Varying a nanobody against a bacterial receiver domain

The surface covered by this binder is a shallow one, where the ends of several helices meet the loops beside them. One part is acidic, another is lined with greasy side chains, and a third pairs a lysine with a proline. The target is a response regulator receiver domain from Rikenellaceae; such domains typically act as switches, controlled by phosphorylation of an aspartate. The binder is a nanobody, a single antibody domain that reaches its target mainly through three loops, CDR1, CDR2 and CDR3.

Target sequence: MKILVVEDDEVTLKALEYRLRLSGYDISIASDGEVATKLIKGETFDLIVSDILMPHANGMELLNLVRREMKLSTPFIVMSFLGQPGNTRKAMEIGASDYVEKPIDVDELIAKIEKYKR
Starting nanobody sequence: QVQLVESGGGVVQAGGSLRLSCAASGSISGISLLAWYRQAPGNVRRLVAAISARRGYTNYEDSVRGRFTISRDNAENTVSLQMNSLKPEDTAIYYCNVQGVDVARLTWFSSWGQGTQVTVSS

Predicted structure:
Amino acid sequence: MKILVVEDDEVTLKALEYRLRLSGYDISIASDGEVATKLIKGETFDLIVSDILMPHANGMELLNLVRREMKLSTPFIVMSFLGQPGNTRKAMEIGASDYVEKPIDVDELIAKIEKYKR
Amino acid sequence: QVQLVESGGGVVQAGGSLRLSCAASGSISGISLLAWYRQAPGNVRRLVAAISARRGYTNYEDSVRGRFTISRDNAENTVSLQMNSLKPEDTAIYYCNVQGVDVARLTWFSSWGQGTQVTVSS
Repeated sequence: MKILVVEDDEVTLKALEYRLRLSGYDISIASDGEVATKLIKGETFDLIVSDILMPHANGMELLNLVRREMKLSTPFIVMSFLGQPGNTRKAMEIGASDYVEKPIDVDELIAKIEKYKR
Repeated sequence: QVQLVESGGGVVQAGGSLRLSCAASGSISGISLLAWYRQAPGNVRRLVAAISARRGYTNYEDSVRGRFTISRDNAENTVSLQMNSLKPEDTAIYYCNVQGVDVARLTWFSSWGQGTQVTVSS
């Protein structure tokens, strides 16, 4: 299962990459929306996990790219911030498949990823 | 664990200013996000402003954009909230929050301060 993880904080991104690779996933990482966009346009991913809170990573724009411009149904899990239910609801309306709240519980994230495994 | 100590709350007249401060101590390596939340009576705790620890990107609740400024002093391990043009609607308990990764255990954490009261009178 090939997964793209998008997160602007490099320490957090490396920790997610390590934990998800231990679970047997094929992980690509992006620390900004431009890198993420290039990867999504150049490769096929089975699932995307992205932060939606920080402007630089801009997971909302990435979600719009995948759903509305590229018209892909790729499972898209958003990492949301506690206390911002409006942003989570907006992401789900655009077509996010699921969400996890920060601080990330990696076992919860893996359980949600497994829901989309074929 | 990260310990948080807030200061700077108080009573101020509408149109006035306050500066909140939050000092972080303890296992502060791995902090990735620092934030201020507020809770008005009878309401849930809501994000006011956040700043990313390493890149300094900020996010603001729409009702405070242009009036409040979040900043971080990495040397002092403090996060501050400059609150200008205060309105009675800004009256709440303000909470400092930090989140991050415990690198040694590869576990995510979140820590809260005790809160500081801000009261804006008309």

Structures and outcomes alike were computed, and no laboratory measurement of affinity supports them. Residues are numbered sequentially along each chain, not by an antibody scheme. The starting design was the first reference, and each variant was compared with the reference of its moment.

In the starting model, the binder's Arg54 and Arg55 in CDR2 formed salt bridges with the target's Asp9 and Glu10. Leu33 in CDR1 packed on Phe81. In CDR3, Trp108 lay across Thr12, Ala15, Leu16, Pro103, Ile104 and Val106, while Leu106 met Tyr18 and Arg19.

The first variant was p.Ser32Phe/p.Arg54Glu, with one swap in CDR1 and one in CDR2. Were it adopted, the target was predicted to be held far more weakly, so the starting design remained the reference. Ser32 had packed on Asp9, and Arg54 had packed on Asp9 and Val11 besides its salt bridge. Neither replacement settled into a reliable modelled position. Glutamate probably suited this spot badly because it put a negative charge near acidic residues, though the pair leaves the share of each swap unknown.

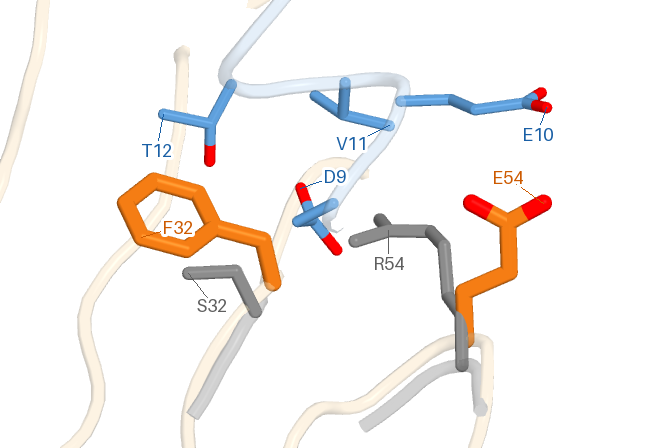
The p.Ser32Phe/p.Arg54Glu swaps near target residues Asp9, Glu10, Val11 and Thr12, with the old side chains in gray, the new ones in orange and the target in blue. Here and below, any dashes link polar atoms that lie close in one sampled model; the description keeps to bonds found in a majority of the models.

Next came p.Arg55Leu/p.Tyr57Gly, both in CDR2. Modelled in complex with the target, this variant was seemingly a much weaker binder, and the reference did not change. Arg55 had bridged to Glu10 and hydrogen-bonded to the backbone of Ser31, while Tyr57 had packed on His56. The new residues could not be placed with confidence. Leucine has no charge to offer Glu10 and glycine has no side chain to lay on His56, so either loss may have contributed.

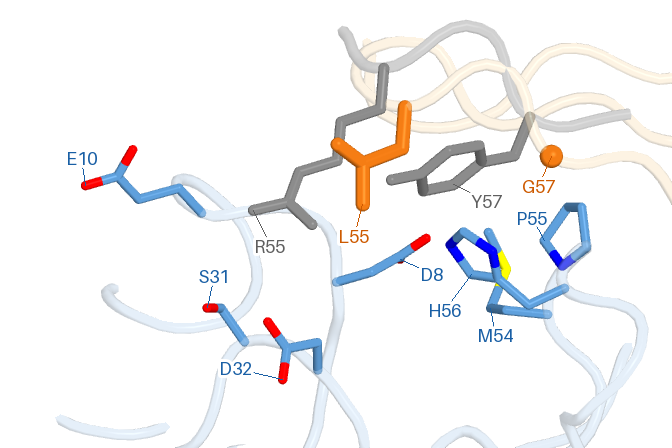
The p.Arg55Leu/p.Tyr57Gly swaps beside target residues Glu10, Ser31 and His56.

The variant p.Tyr57Arg/p.Leu106Tyr changed one residue in CDR2 and one in CDR3. It was predicted to show binding on par with the reference, which was kept. Arg57 packed on Pro55 as well as His56 and hydrogen-bonded to His56. Tyr106 kept the contacts with Tyr18 and Arg19, including the backbone hydrogen bond to Arg19, and added Ala15. These extra contacts brought no predicted gain, and the model does not show why.

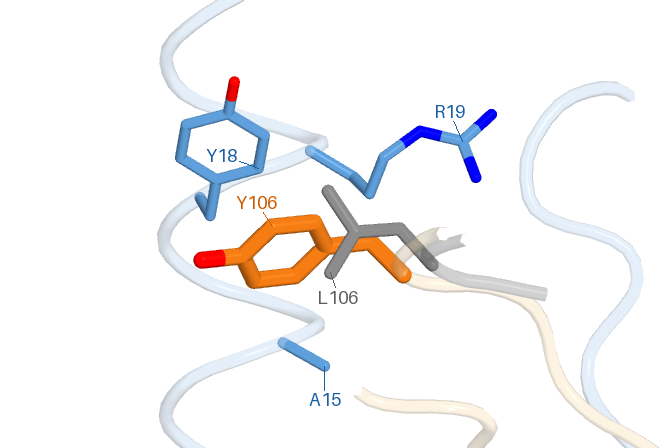
The p.Leu106Tyr swap beside target residues Ala15, Tyr18 and Arg19.

In p.Tyr57Met/p.Phe109Tyr, the CDR2 position was changed again, together with a neighbor of Trp108 in CDR3. For this binder, the association with the target was predicted to be on par with the reference, which stayed in place. Met57 left His56 for Leu53, Met54 and Pro55, a plausible setting for a flexible, greasy side chain. Residue 109 only grazed Pro103 before and after. Elsewhere, Arg46 reached Pro85, but Leu106 lost its backbone hydrogen bond to Arg19.

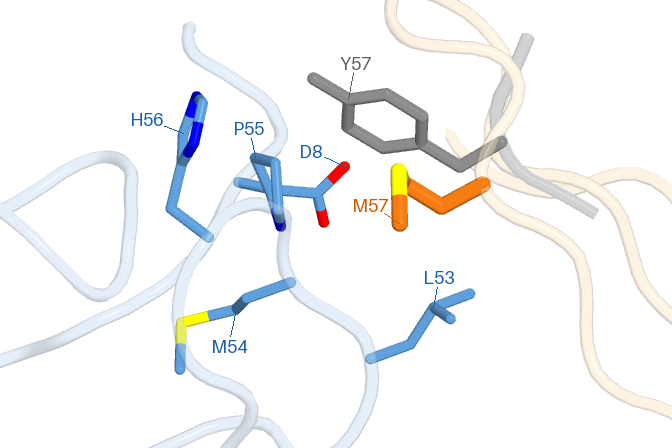
The p.Tyr57Met swap near target residues Leu53, Met54, Pro55 and His56.

The variant p.Leu33Met/p.Val101Leu exchanged greasy residues for other greasy residues in CDR1 and CDR3. Should it be adopted, the target was expected to be held more weakly, and the reference was retained. Met33 still packed on Phe81. Val101 had packed on Thr12 and Ala15, whereas Leu101 touched Val11 and Ala15, and Leu106 no longer packed on Arg19. The larger side chain at 101 may have fitted less well, but the two swaps were not separated.

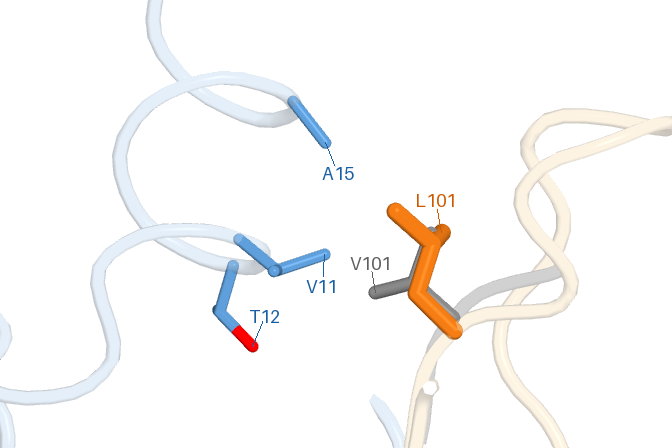
The p.Val101Leu swap beside target residues Val11, Thr12 and Ala15.

Then p.Phe109Tyr was tried alone. Modelled with the target, it was seemingly no different as a binder, so the starting design was still the reference. Like the phenylalanine before it, Tyr109 made only slight contact with Pro103. Leu106 lost both its packing and its backbone hydrogen bond with Arg19, yet the prediction did not fall. The added hydroxyl probably mattered little because the side chain hardly engaged the target.

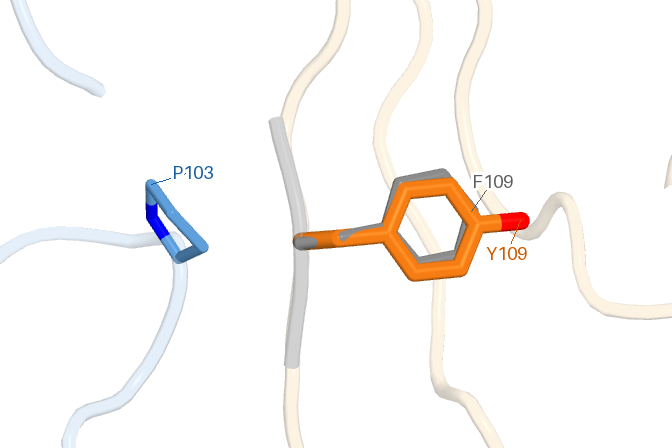
The p.Phe109Tyr swap beside target residue Pro103.

The variant p.Ser110Ala made a small change near the end of CDR3. It was predicted to bind more strongly than the reference, and it became the new reference. Residue 110 packed on Pro103 in both models, but alanine offers a methyl group where serine has a polar hydroxyl, which is likely the better match for proline. Leu33 also gained contact with Leu53.

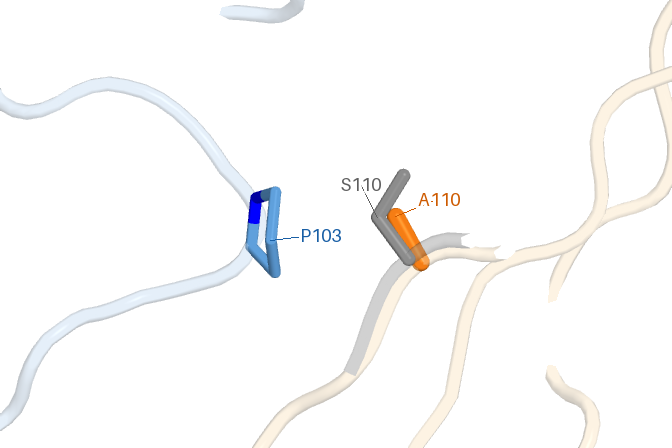
The p.Ser110Ala swap beside target residue Pro103.

To that reference was added p.Trp108Phe/p.Phe109Tyr, two adjacent aromatic swaps in CDR3. For the binder carrying them, association with the target was predicted to be favored over the reference, and both were carried forward. Phe108 touched the same target residues as Trp108: Thr12, Ala15, Leu16, Pro103, Ile104 and Val106. Tyr57 gained a hydrogen bond to His56, and Gln99 packed on Lys102. Phenylalanine, being smaller, may have sat more easily in this greasy site, though this pair alone could not prove it.

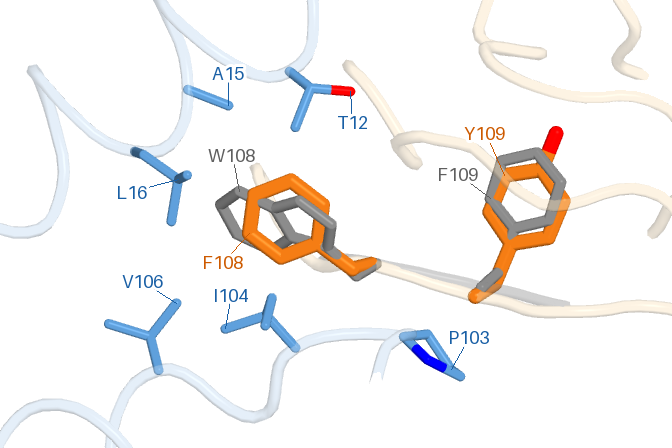
The p.Trp108Phe/p.Phe109Tyr swaps among target residues Thr12, Ala15, Leu16, Pro103, Ile104 and Val106.

The next variant, p.Arg55Gly/p.Tyr109Phe, removed a CDR2 side chain and restored the original residue at 109. Should it be adopted, the target was predicted to be held more weakly, and the reference stood. In the reference model Arg55 had only brushed Asp8 and Ser31; Gly55 made no steady contact. Tyr57 gave up His56 for Leu53, and Leu106 lost its packing on Arg19. Losing a positive charge near acidic residues is a likely cause, though not an isolated one.

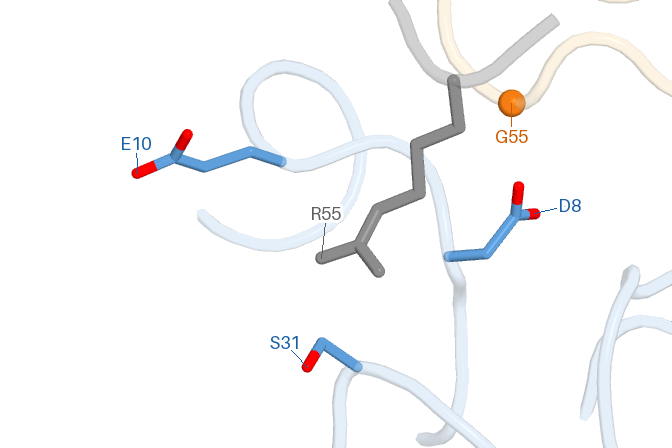
The p.Arg55Gly swap near target residues Asp8, Glu10 and Ser31.

A single swap at the same position followed, p.Arg55Tyr. In complex with the target, the model was seemingly a far weaker binder, and the reference was unchanged. Tyr55 merely brushed Asp8. Leu47 and Ala50 gained packing on Phe81, and Asn59 gained a hydrogen bond to Gln84, but Tyr57 lost its hydrogen bond to His56 and Val101 its contact with Thr12. Since tyrosine is bulky but uncharged, the result suggests that size cannot stand in for arginine's charge here.

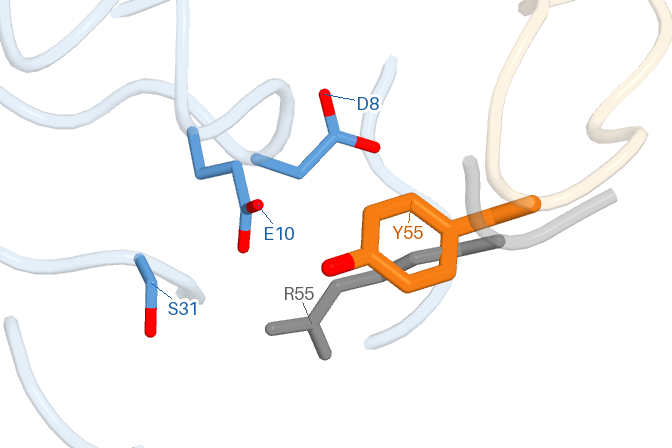
The p.Arg55Tyr swap near target residues Asp8, Glu10 and Ser31.

The variant p.Ser32Asn/p.Phe108Leu paired a polar swap in CDR1 with an aromatic-to-aliphatic one in CDR3. It was predicted to bind more weakly than the reference, which was kept. Asn32 held on to Asp9 and added a hydrogen bond to Thr12. Leu108, however, kept only Leu16, Ile104 and Val106, losing Thr12, Ala15 and Pro103. A leucine lacks the broad, flat ring of phenylalanine, which may explain the narrower coverage. Tyr57 also lost His56.

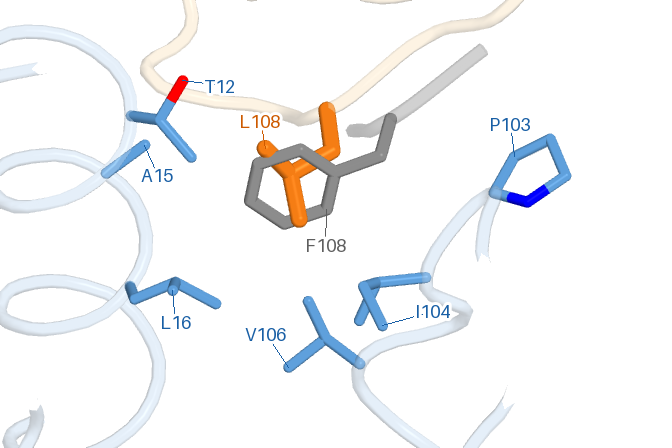
The p.Phe108Leu swap among target residues Thr12, Ala15, Leu16, Pro103, Ile104 and Val106.

With p.Phe108Trp, the original tryptophan returned on its own. For this binder, association with the target was predicted to be disfavored relative to the reference, so Phe108 stayed. Trp108 touched the very same target residues, but Val101 lost Thr12 and Leu106 lost its packing on Arg19. The larger ring may have disturbed its neighbors. As a single swap, this supports phenylalanine itself as helpful at 108.

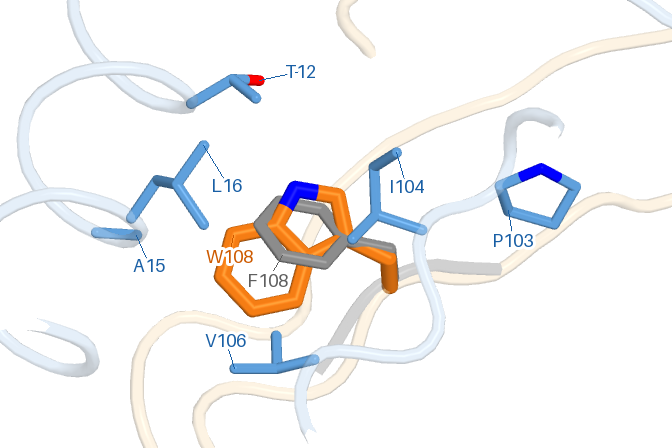
The p.Phe108Trp swap among target residues Thr12, Ala15, Leu16, Pro103, Ile104 and Val106.

Both swaps in p.Arg54His/p.Tyr57Ser lay in CDR2. Should they be adopted, the target was predicted to be held far more weakly, and the reference was untouched. Arg54 had packed on Val11; His54 only skimmed Asp9. Ser57 kept a hydrogen bond to His56 and packed on Pro55, but no longer packed on His56. Tyr37 and Trp112 also came away from Leu82. Both new side chains are smaller, which may have thinned the contact, but their effects cannot be divided.

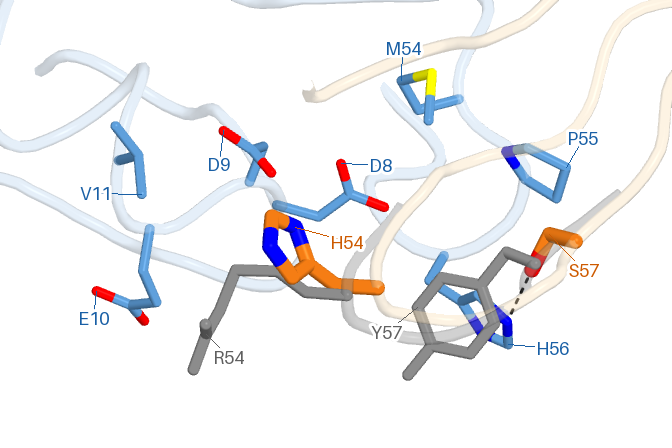
The p.Arg54His/p.Tyr57Ser swaps near target residues Asp9, Val11, Pro55 and His56.

The variant p.Leu33Met/p.Phe108Trp joined a CDR1 swap to the tryptophan in CDR3. Modelled with the target, it was seemingly a weaker binder, and the reference remained. Met33 kept Phe81 but lost Leu53. Trp108 again covered the same residues as Phe108, while Val101 lost Val11 and Thr12. Tryptophan had already looked unfavorable alone, so its bulk probably contributed; what methionine added is unclear.

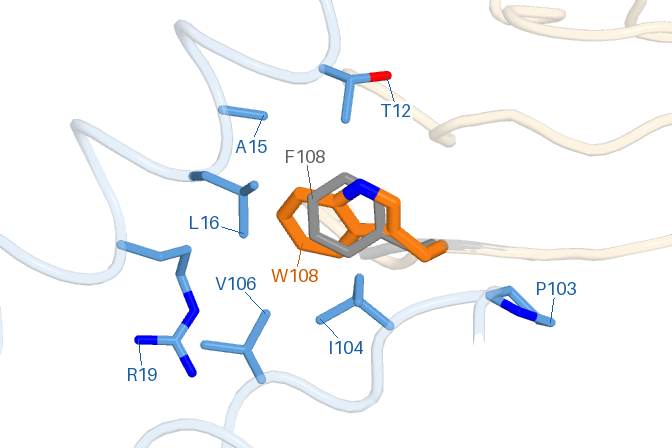
The p.Phe108Trp swap, from the variant that also carried p.Leu33Met, near target residues Thr12, Ala15, Leu16, Pro103, Ile104 and Val106.

Next, p.Leu106Ala/p.Ala110Val shortened one CDR3 side chain and enlarged another. The variant was predicted to bind more weakly than the reference, which was not replaced. Ala106 still met Tyr18 and Arg19, and even Ala15, while Val110 still packed on Pro103. Phe108, however, lost Pro103, and Asn59 lost Leu53. Alanine offers less greasy surface than leucine, a possible reason, but the larger residue at 110 could equally be to blame.

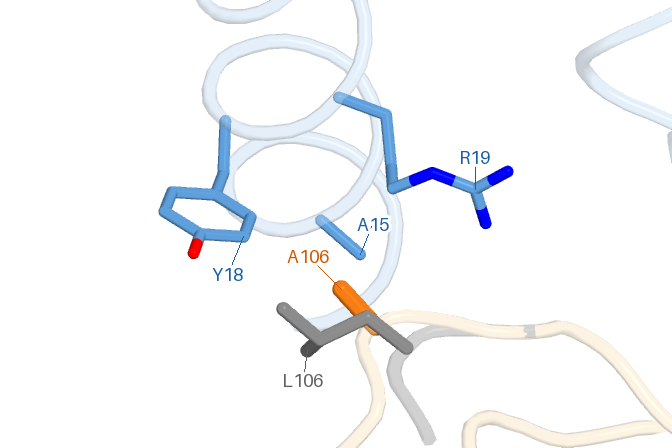
The p.Leu106Ala swap beside target residues Ala15, Tyr18 and Arg19.

The variant p.Gln99Tyr/p.Leu106Ile changed two other CDR3 contacts. For the binder carrying both, association with the target was predicted to be favored over the reference, and it became the new reference. Gln99 had packed on Phe81 and Lys102; Tyr99 kept both and added Pro103. Ile106 kept Tyr18 and Arg19, with its backbone hydrogen bond to Arg19, and added Ala15. An aromatic ring at 99 plausibly suits this mixed surface, but the gain belongs to the pair.

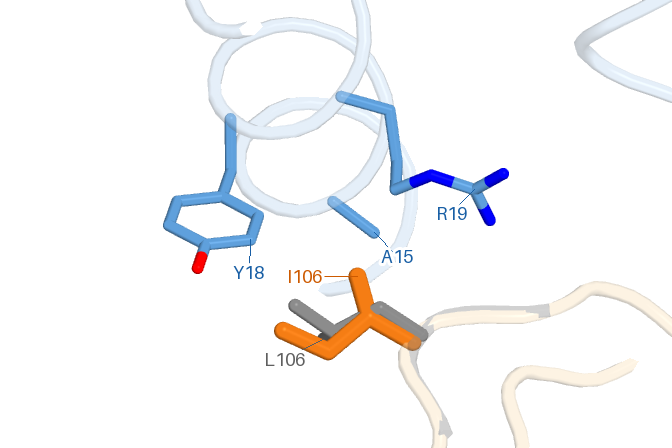
The p.Leu106Ile swap beside target residues Ala15, Tyr18 and Arg19.

On that background, p.Leu33Ile/p.Phe108Trp combined a branched residue in CDR1 with tryptophan in CDR3. Should it be adopted, the target was predicted to be held far more weakly, and the reference was kept. Ile33 touched the same Leu53, Met54 and Phe81 as leucine had. Trp108 kept all of Phe108's contacts and added Arg19. The listed contacts therefore do not explain the size of the drop, though tryptophan's bulk remains a plausible contributor.

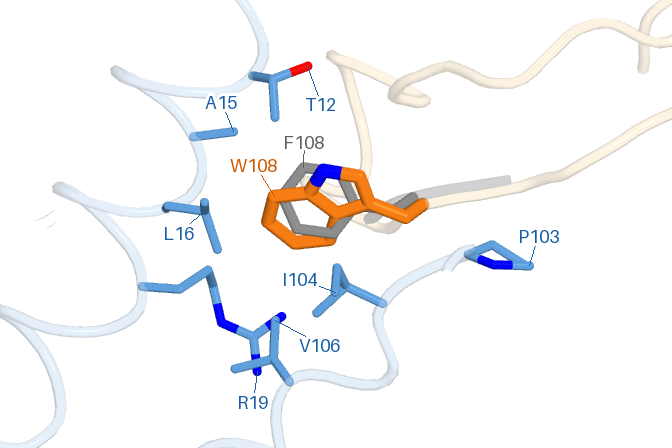
The p.Phe108Trp swap, from the variant that also carried p.Leu33Ile, near target residues Thr12, Ala15, Leu16, Arg19, Pro103, Ile104 and Val106.

The best design overall was therefore the one carrying p.Gln99Tyr/p.Leu106Ile/p.Trp108Phe/p.Phe109Tyr/p.Ser110Ala, predicted to bind far more strongly than the starting nanobody.

Final nanobody sequence: QVQLVESGGGVVQAGGSLRLSCAASGSISGISLLAWYRQAPGNVRRLVAAISARRGYTNYEDSVRGRFTISRDNAENTVSLQMNSLKPEDTAIYYCNVYGVDVARITFYASWGQGTQVTVSS

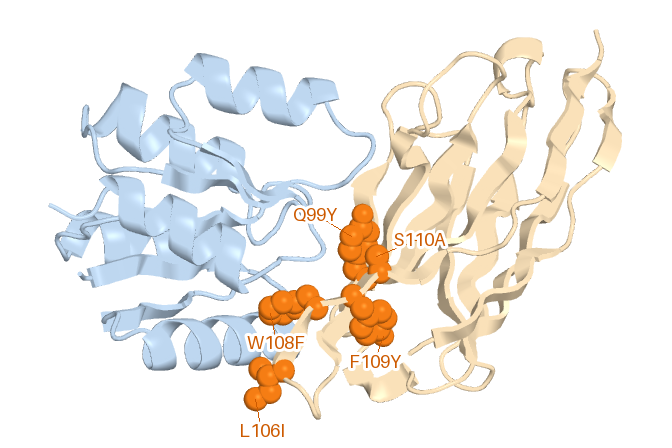
The whole final complex, with the target in pale blue, the binder in pale orange and the side chains that differ from the start as orange spheres.

What this target wants, as far as the predictions go, is positive charge at one end of the interface and well-fitted greasy side chains at the other. Arginine is favored at binder positions 54 and 55, facing the target's Asp9 and Glu10. Every replacement of Arg55 was predicted to be harmful, including tyrosine alone; the case for Arg54 rests on paired swaps, but an acidic residue there looks especially unwise.

At 108, phenylalanine is favored against Ala15, Leu16, Ile104 and Val106. Tryptophan was predicted to be worse even by itself, and leucine fared poorly in a pair. At 110, small, nonpolar alanine is preferred to serine against Pro103, while valine remains doubtful. Tyrosine at 99 and isoleucine at 106 are favored together, near Lys102 and Pro103 and near Ala15, Tyr18 and Arg19 respectively.

Leucine at 33 and valine at 101 are best left alone, though their replacements were never tested singly. Serine at 32 also deserves caution, for the same reason. Position 57 seems more forgiving: arginine and methionine were tolerated in pairs, whereas glycine and serine appeared only in variants that did badly and also lost an arginine. Position 109 barely meets the target, and tyrosine there was predicted to be neutral on its own. Added contacts alone are a poor guide, since several variants gained some without any predicted benefit.